# Shaping a minibinder against an ArsR family regulator

A protein surface that mixes greasy side chains with positive charges poses an awkward problem: a binder must cover the nonpolar parts without stranding charged groups away from water. The target here, an ArsR family transcriptional regulator from Candidatus Micrarchaeota, presented such a surface to an 84-residue minibinder. Nothing was measured experimentally; all structures and binding effects were computational predictions.

Target sequence: MGRQANNQGEHKWRHLRVLVKPQNQAIIHLLSDGKPRMPVEICRELKEFPKATLYIAMRELVMKKILIPKIIVEKGKKRKTLTDILGYTLDPDVSELIKLLNEADKLAENISMR

Starting binder sequence: MTYEEKAEKLLEASEKLFKKFDDDEKFDDEMADEVFSGVTIFVLAIISNEDFDKDSLFKDLIDLAEEALKLLNDVDDFDLKEFQ

Structure prediction before any mutation:
């Protein structure tokens, strides 16, 4: 029987698992320049991944609030609508999170190379 | 059908649709973007307490992505009439 395989719902680091997937890292790296992109633009720049993989990844990243829709509402408009979306960007706090993860990864690599 | 149930079905149907991109290119990129953004924003409006009018967003989704939603009707276990 697998040791506590189903016990991981509240596991430490669970919110970081999405960030280790290669397609998610590629999307995050691309969006680090701060330029909003629509999914088609992301797919054009990341041709090493199938479109299905990227759309599913982008869906996951938005649901985790790592990507956010950039919406510009015309002056005087009371509510946001779907036609106001310019593209998707990184949540501002993700840049700091990525910096911390890169530092941790380097430390782990140094430990491993001893 | 509740908005939560509509959102759940839209998530499932849109994921099935995205998986077909590599096998069948009858979706163009613009249609894929409309499905992605419409479903995603509708779901976020339901789970976040942001300043969205869920009825208006659902109507906008239907109006803006009508052709894409008809293709979702061709996906298993999805019937557009149930949403109206």
């Amino acid at each position: 029987m697998g040791r506590q395989a189903n016990n991981q719902g509240e596991h430490k680091w669970r919110h970081l698992r999405v960030l280790v997937k290669p397609q998610n890292q590629a999307i995050i790296h691309l969006l680090s320049d701060g330029k909003p992109r629509m999914p088609v633009e992301i797919c054009r720049e990341l041709k090493e991944f199938p479109k299905a993989t990227l759309y599913i990844a982008m869906r996951e990243l938005v649901m985790k609030k790592i990507l956010i829709p950039k919406i510009i509402v015309e002056k005087g408009k009371k509510r946001k609508t779907l036609t106001d979306i310019l593209g998707y960007t990184l949540d501002p706090d993700v840049s700091e999170l990525i910096k911390l993860l890169n530092e941790a990864d380097k430390l782990a690599e140094n430990i491993s190379m001893r | 059908m509740t908005y939560e149930e509509k959102a759940e079905k839209l998530l499932e149907a849109s994921e099935k649709l995205f998986k077909k991109f590599d096998d069948d290119e009858k979706f163009d990129d613009e249609m894929a973007d409309e499905v992605f953004s419409g479903v995603t924003i509708f779901v976020l409006a339901i789970i976040s307490n942001e300043d969205f009018d869920k009825d208006s967003l659902f109507k906008d989704l239907i109006d803006l992505a009508e052709e894409a939603l008809k293709l979702l009707n061709d996906v298993d276990d999805f019937d557009l009439k149930e949403f109206q």

Each mutant carried one or more swaps in the binder and was compared with the parent, meaning the best design up to that point.

## The aromatic center and the first helix

Carrying D33->N, F36->W and L64->R, the binder was predicted to be greatly impaired in binding. In the parent's second helix, D33 hydrogen-bonded to target Y55 and the V40 backbone, while binder F36 nestled among target P39, Y55, M58, R59 and Y88. Binder L64, in the third helix, touched target L82. The mutant could not be placed reliably on the target. Tryptophan may have been too bulky, but any of the swaps could have contributed.

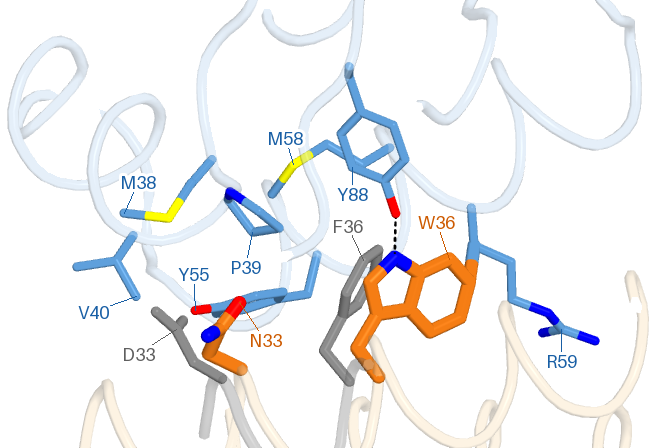
F36->W and D33->N near target P39, V40, Y55 and Y88, with old side chains gray, new ones orange and target residues blue. Dashes in these pictures mark polar contacts in a single prediction; some don't hold up in repeat predictions, and the text doesn't count them.

Together, F18->Y, D29->S and D60->S rendered the modelled binder far less sticky toward the target. Binder F18, in the first helix, had rested against target Y55, binder D29 had formed a salt bridge with target K51, and binder D60 had grazed target L82. No dependable complex emerged. Serine cannot preserve a salt bridge, which offered one possible explanation.

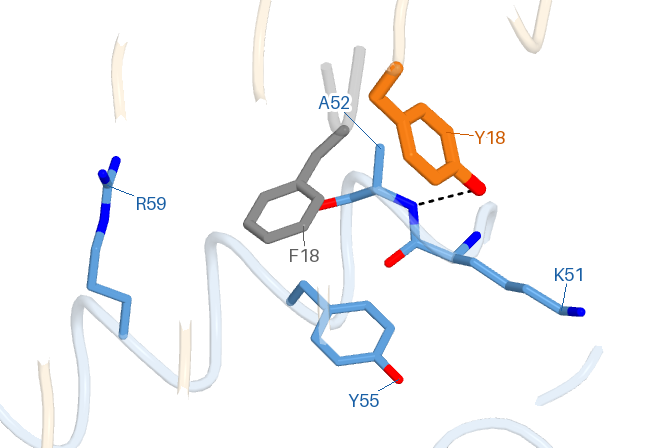
F18->Y near target K51, A52, Y55 and R59.

Upon swapping E15->Y, F36->W and D60->N, the complex was predicted to form much less readily. Binder E15 had leaned from the first helix against target I56. The new contacts were too uncertain to read, although crowding by tryptophan was again plausible.

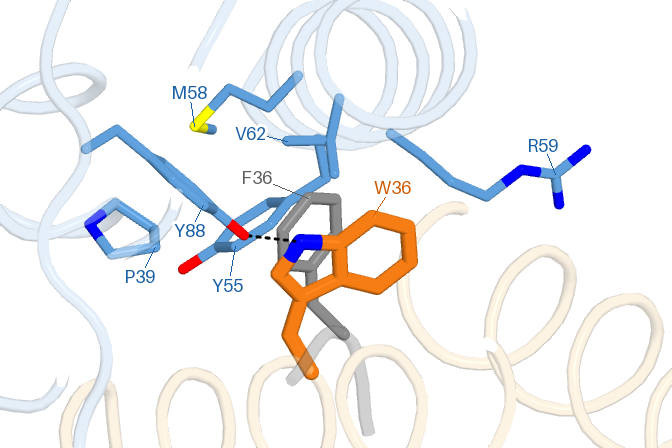
F36->W among target P39, Y55, M58, R59, V62 and Y88.

The pair E15->I and D60->E greatly weakened predicted binding. Isoleucine might have seemed a natural neighbor for target I56, and glutamate kept the charge at binder position 60. Yet no trustworthy arrangement was found, and the parent's contacts did not explain why.

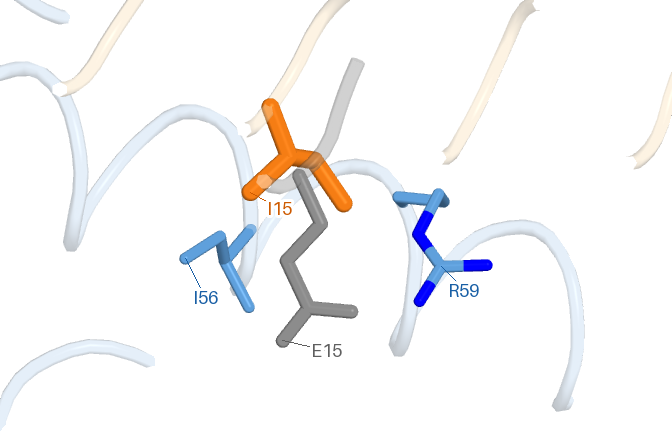
E15->I beside target I56 and R59.

## Polar contacts along the second helix

The binder with D33->Q was expected to bind more avidly than the parent. Like aspartate, glutamine lay against target M38, P39 and V40 and hydrogen-bonded to the V40 backbone, while the bond to target Y55 now came from the binder's backbone. Elsewhere, binder F27 gained contact with target K51 and Y55, although binder E15, D29 and I41 lost some packing. A longer, neutral side chain probably suited this largely nonpolar patch because it is cheaper to remove from water. This mutant became the parent.

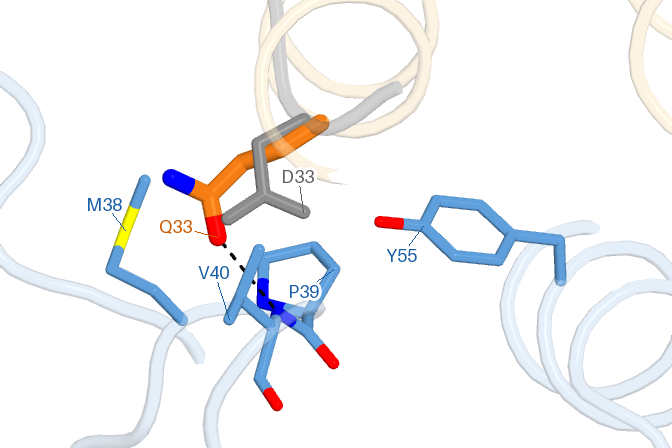
D33->Q beside target M38, P39, V40 and Y55.

The next mutant combined L11->V, V43->E and F52->I, and its computed affinity was raised. Binder position 43 traded contact with target M63 for a salt bridge to target R59. That arginine still touched the shortened binder residue 11, and its hydrogen bond moved from binder S14 to T40. In the binder's loop, I52 lacked phenylalanine's contact with target K80, and binder E50 lost its salt bridge to that lysine. The new charge pair may have outweighed these losses, though no swap was tested alone. All three were carried forward.

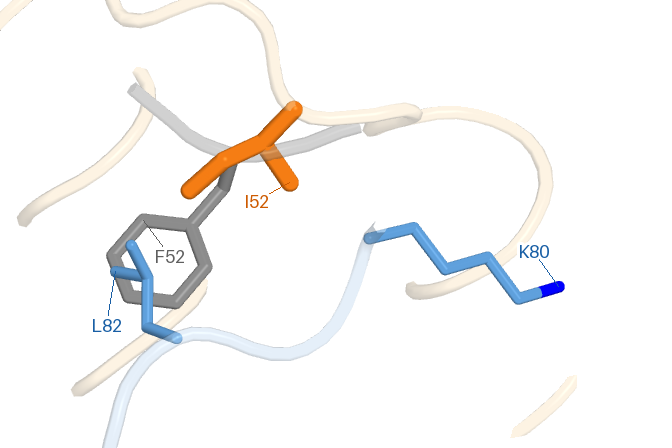
F52->I near target K80 and L82, with the old binder laid onto the new pose.

Carrying E15->R, F36->I and E43->G, the binder was severely impaired in predicted binding. It had no credible placement, so explanations rested on chemistry. Glycine removed the acid paired with target R59, isoleucine removed the central ring, and arginine brought positive charge toward an already basic surface.

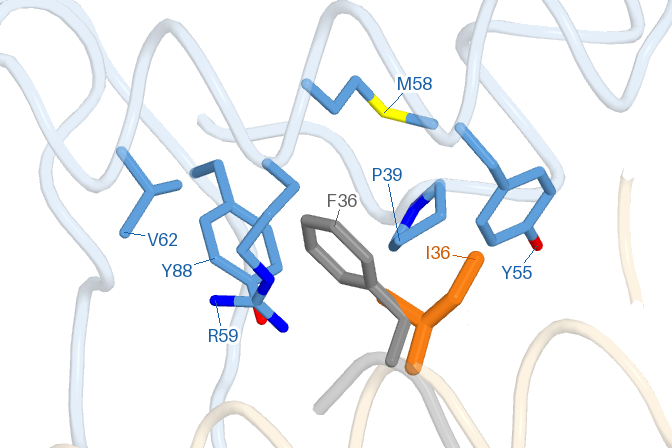
F36->I among target P39, Y55, M58, R59 and Y88, with the mutant laid onto the parent's pose.

The swaps S37->N and N49->G rendered the binder stickier in the prediction. Binder N37 kept serine's hydrogen bond to target Y88 and also reached target I85, while binder T40 settled against Y88. The binder's loop position 49 made no lasting target contact before or after. Asparagine's extra reach was a plausible cause, although glycine could have eased the loop's geometry. Both swaps entered the parent.

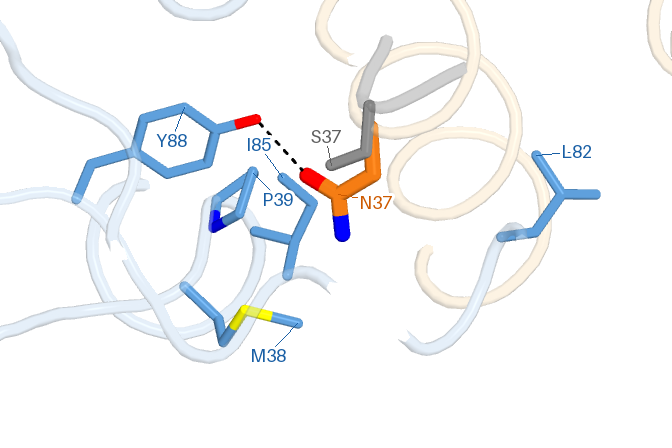
S37->N near target M38, P39, L82, I85 and Y88.

## The flanks of the interface

Upon the lone swap D60->Y, the complex was predicted to form about as readily as before. Neither side chain at this third-helix position engaged the target consistently, so the ring apparently had nothing to bury itself against. The parent was retained.

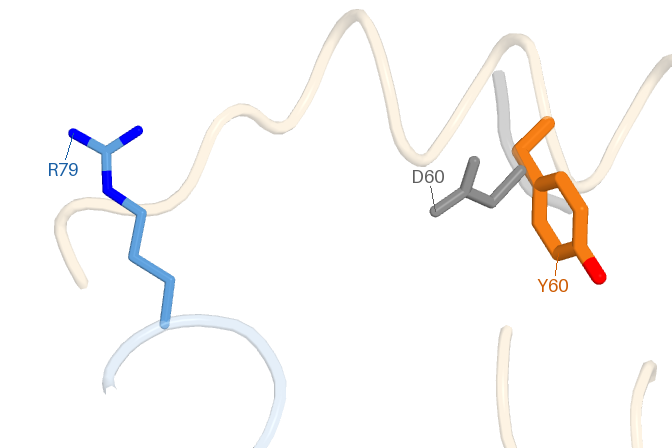
D60->Y with target R79.

Combining D29->E, A32->V and V39->G in the second helix sharply weakened computed binding. Binder E29 kept the salt bridge to target K51 and added a hydrogen bond to target Y55. However, binder V32 lost alanine's contact with Y55, and binder G39 lost valine's contact with target R59. The binder shifted, and its F27 and Q33 also let go of Y55. New contacts, including some with target L86, apparently could not make up for the disturbance around the tyrosine.

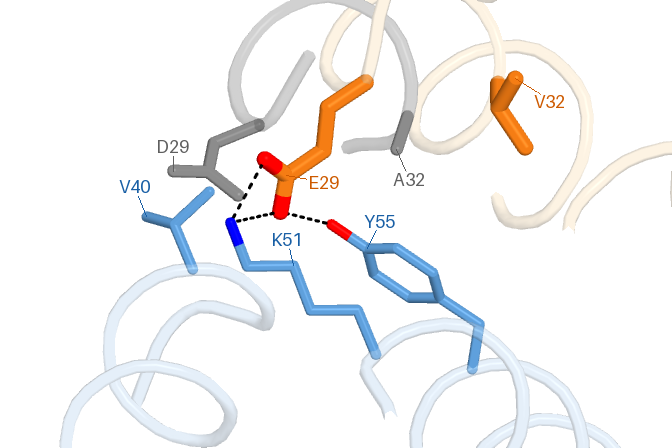
D29->E and A32->V near target V40, K51 and Y55.

The binder with E34->D was expected to bind about as avidly as the parent. This second-helix glutamate had no persistent partner, and aspartate merely brushed target L82. Binder L44 gained contact with target I71 while binder I41 lost L82, seemingly an even trade. The swap was not kept.

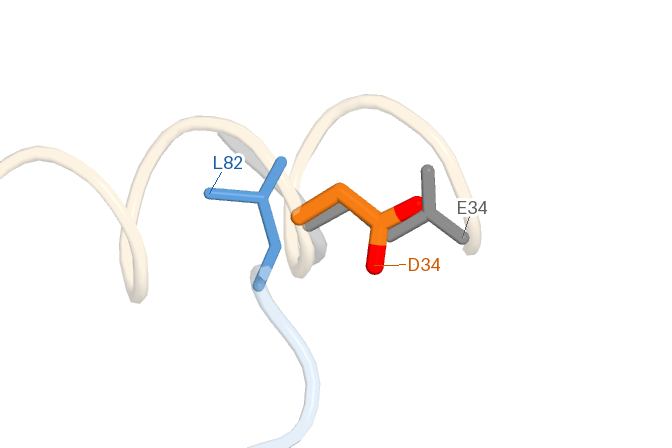
E34->D beside target L82.

## The central pocket and its surroundings

With F36->I and L44->F, predicted affinity was lowered by a large margin. Binder I36 still touched target P39, Y55 and R59 but no longer reached M58 or Y88. Binder F44 met target P69, just as leucine had. Hydrogen bonds from binder D22 to target A52 and from binder Q33 to target Y55 also disappeared. A short, branched side chain probably filled the pocket less well than a flat ring, though the second swap could have shared the blame.

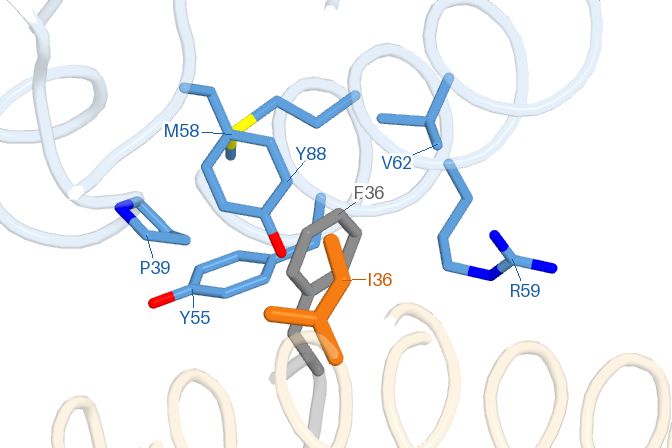
F36->I among target P39, Y55, M58, R59, V62 and Y88.

Carrying Q33->V, F36->L and L57->Y, the modelled binder was heavily impaired in binding. Binder V33, lacking an amide, lost the hydrogen bond to the target V40 backbone, and binder L36 reached target M58 but not Y88. Binder position 57 went from skimming target L82 to skimming D84. The binder slid into a different position, suggesting that nonpolar character alone could not replace the parent's shape and hydrogen bonding.

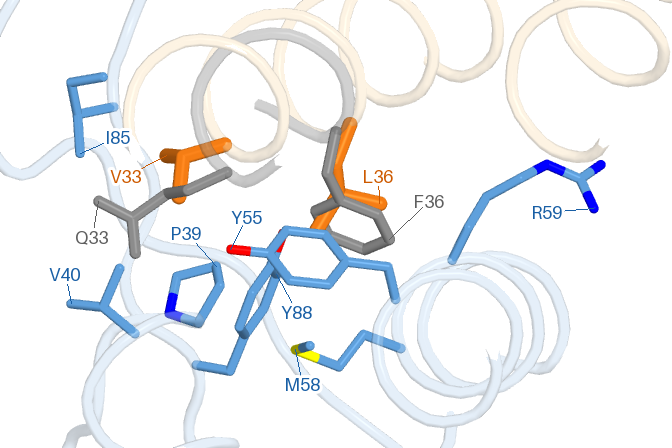
F36->L and Q33->V near target P39, V40, Y55, M58 and Y88.

Together, E34->L, F36->W and L64->F made the binder far less sticky by prediction. No reliable complex was obtained. Because binder positions 34 and 64 had no stable target contacts in the parent, suspicion fell mainly on the tryptophan.

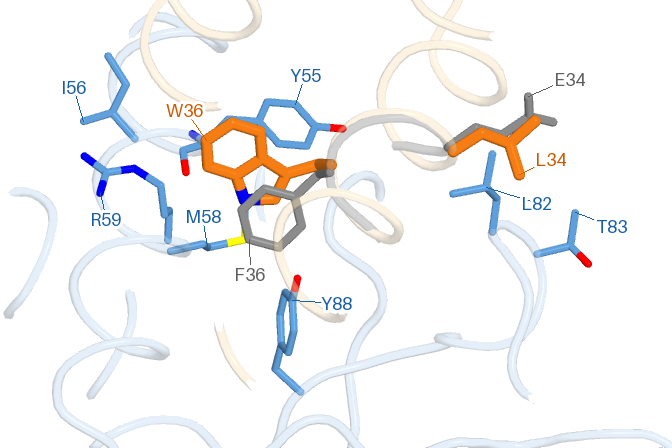
F36->W and E34->L near target Y55, M58, R59, L82 and Y88.

Upon swapping K19->Q, D22->E and D60->R, the complex was computed to form about as readily as the parent's. Binder Q19 gave up lysine's contact with target I56 and only grazed A52. Binder E22 kept aspartate's hydrogen bond to the target A52 backbone and extended to P50 and the K51 backbone, while binder position 60 stayed unengaged. Gains and losses along the first helix may have cancelled, and the parent stood.

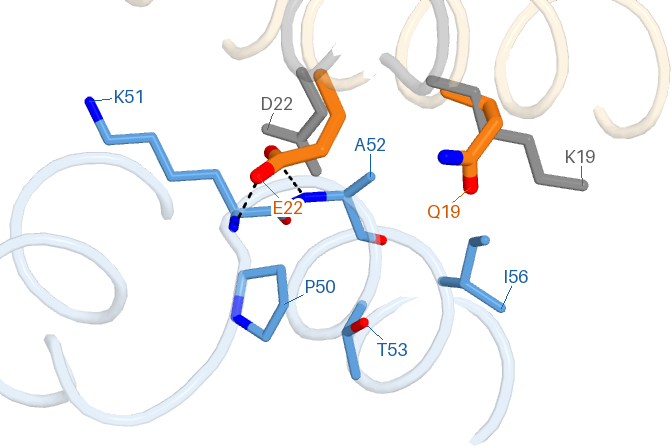
D22->E and K19->Q near target P50, K51, A52 and I56.

For the mutant with F36->V, E43->F and I52->K, predicted affinity was greatly lowered. Its placement was unresolved, but each swap had a plausible cost. Valine could underfill the pocket, phenylalanine could not form the salt bridge to target R59, and lysine put a like charge near target K80, which binder I52 touched in this parent.

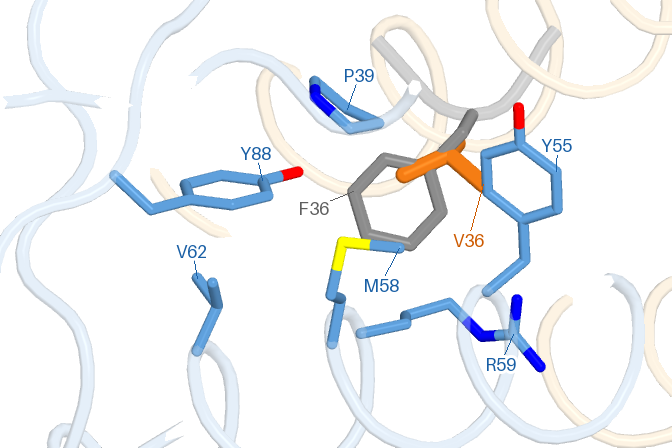
F36->V among target P39, Y55, M58, R59, V62 and Y88.

## The whole interface

The best design carried L11->V, D33->Q, S37->N, V43->E, N49->G and F52->I. It was predicted to bind far better than the starting binder, with a confidently modelled interface.

Final binder sequence: MTYEEKAEKLVEASEKLFKKFDDDEKFDDEMAQEVFNGVTIFELAIISGEDIDKDSLFKDLIDLAEEALKLLNDVDDFDLKEFQ

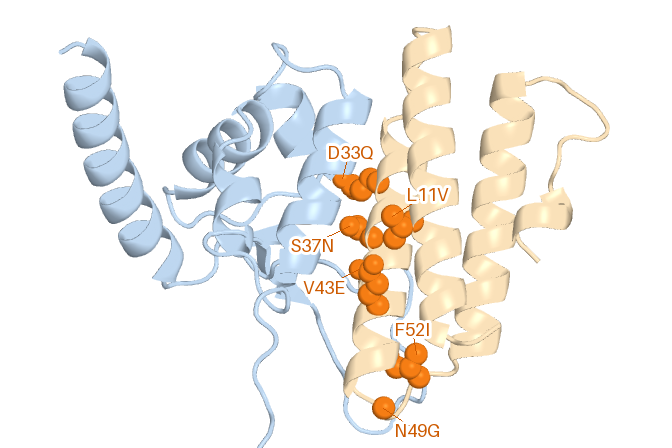
The final complex, with the target pale blue, the binder pale orange and side chains that differ from the start as orange spheres.

The predictions favored an interface carried by the binder's second helix, with phenylalanine at position 36 filling the pocket around target Y55, M58 and Y88. Around that ring they favored polar side chains with specific partners: glutamine at 33 for the target V40 backbone, asparagine at 37 for target Y88, and glutamate at 43 for target R59. Only the glutamine's benefit was isolated. The best design also kept an acid at 29 facing target K51, and surrounded target Y55 with binder F18, F27 and a small A32.

The predictions argued against replacing binder F36 with tryptophan or an aliphatic residue, removing the acids paired with target K51 and R59, or altering binder E15, although all such swaps came bundled with others. Changes at the binder's peripheral positions 34 and 60 offered no predicted gain.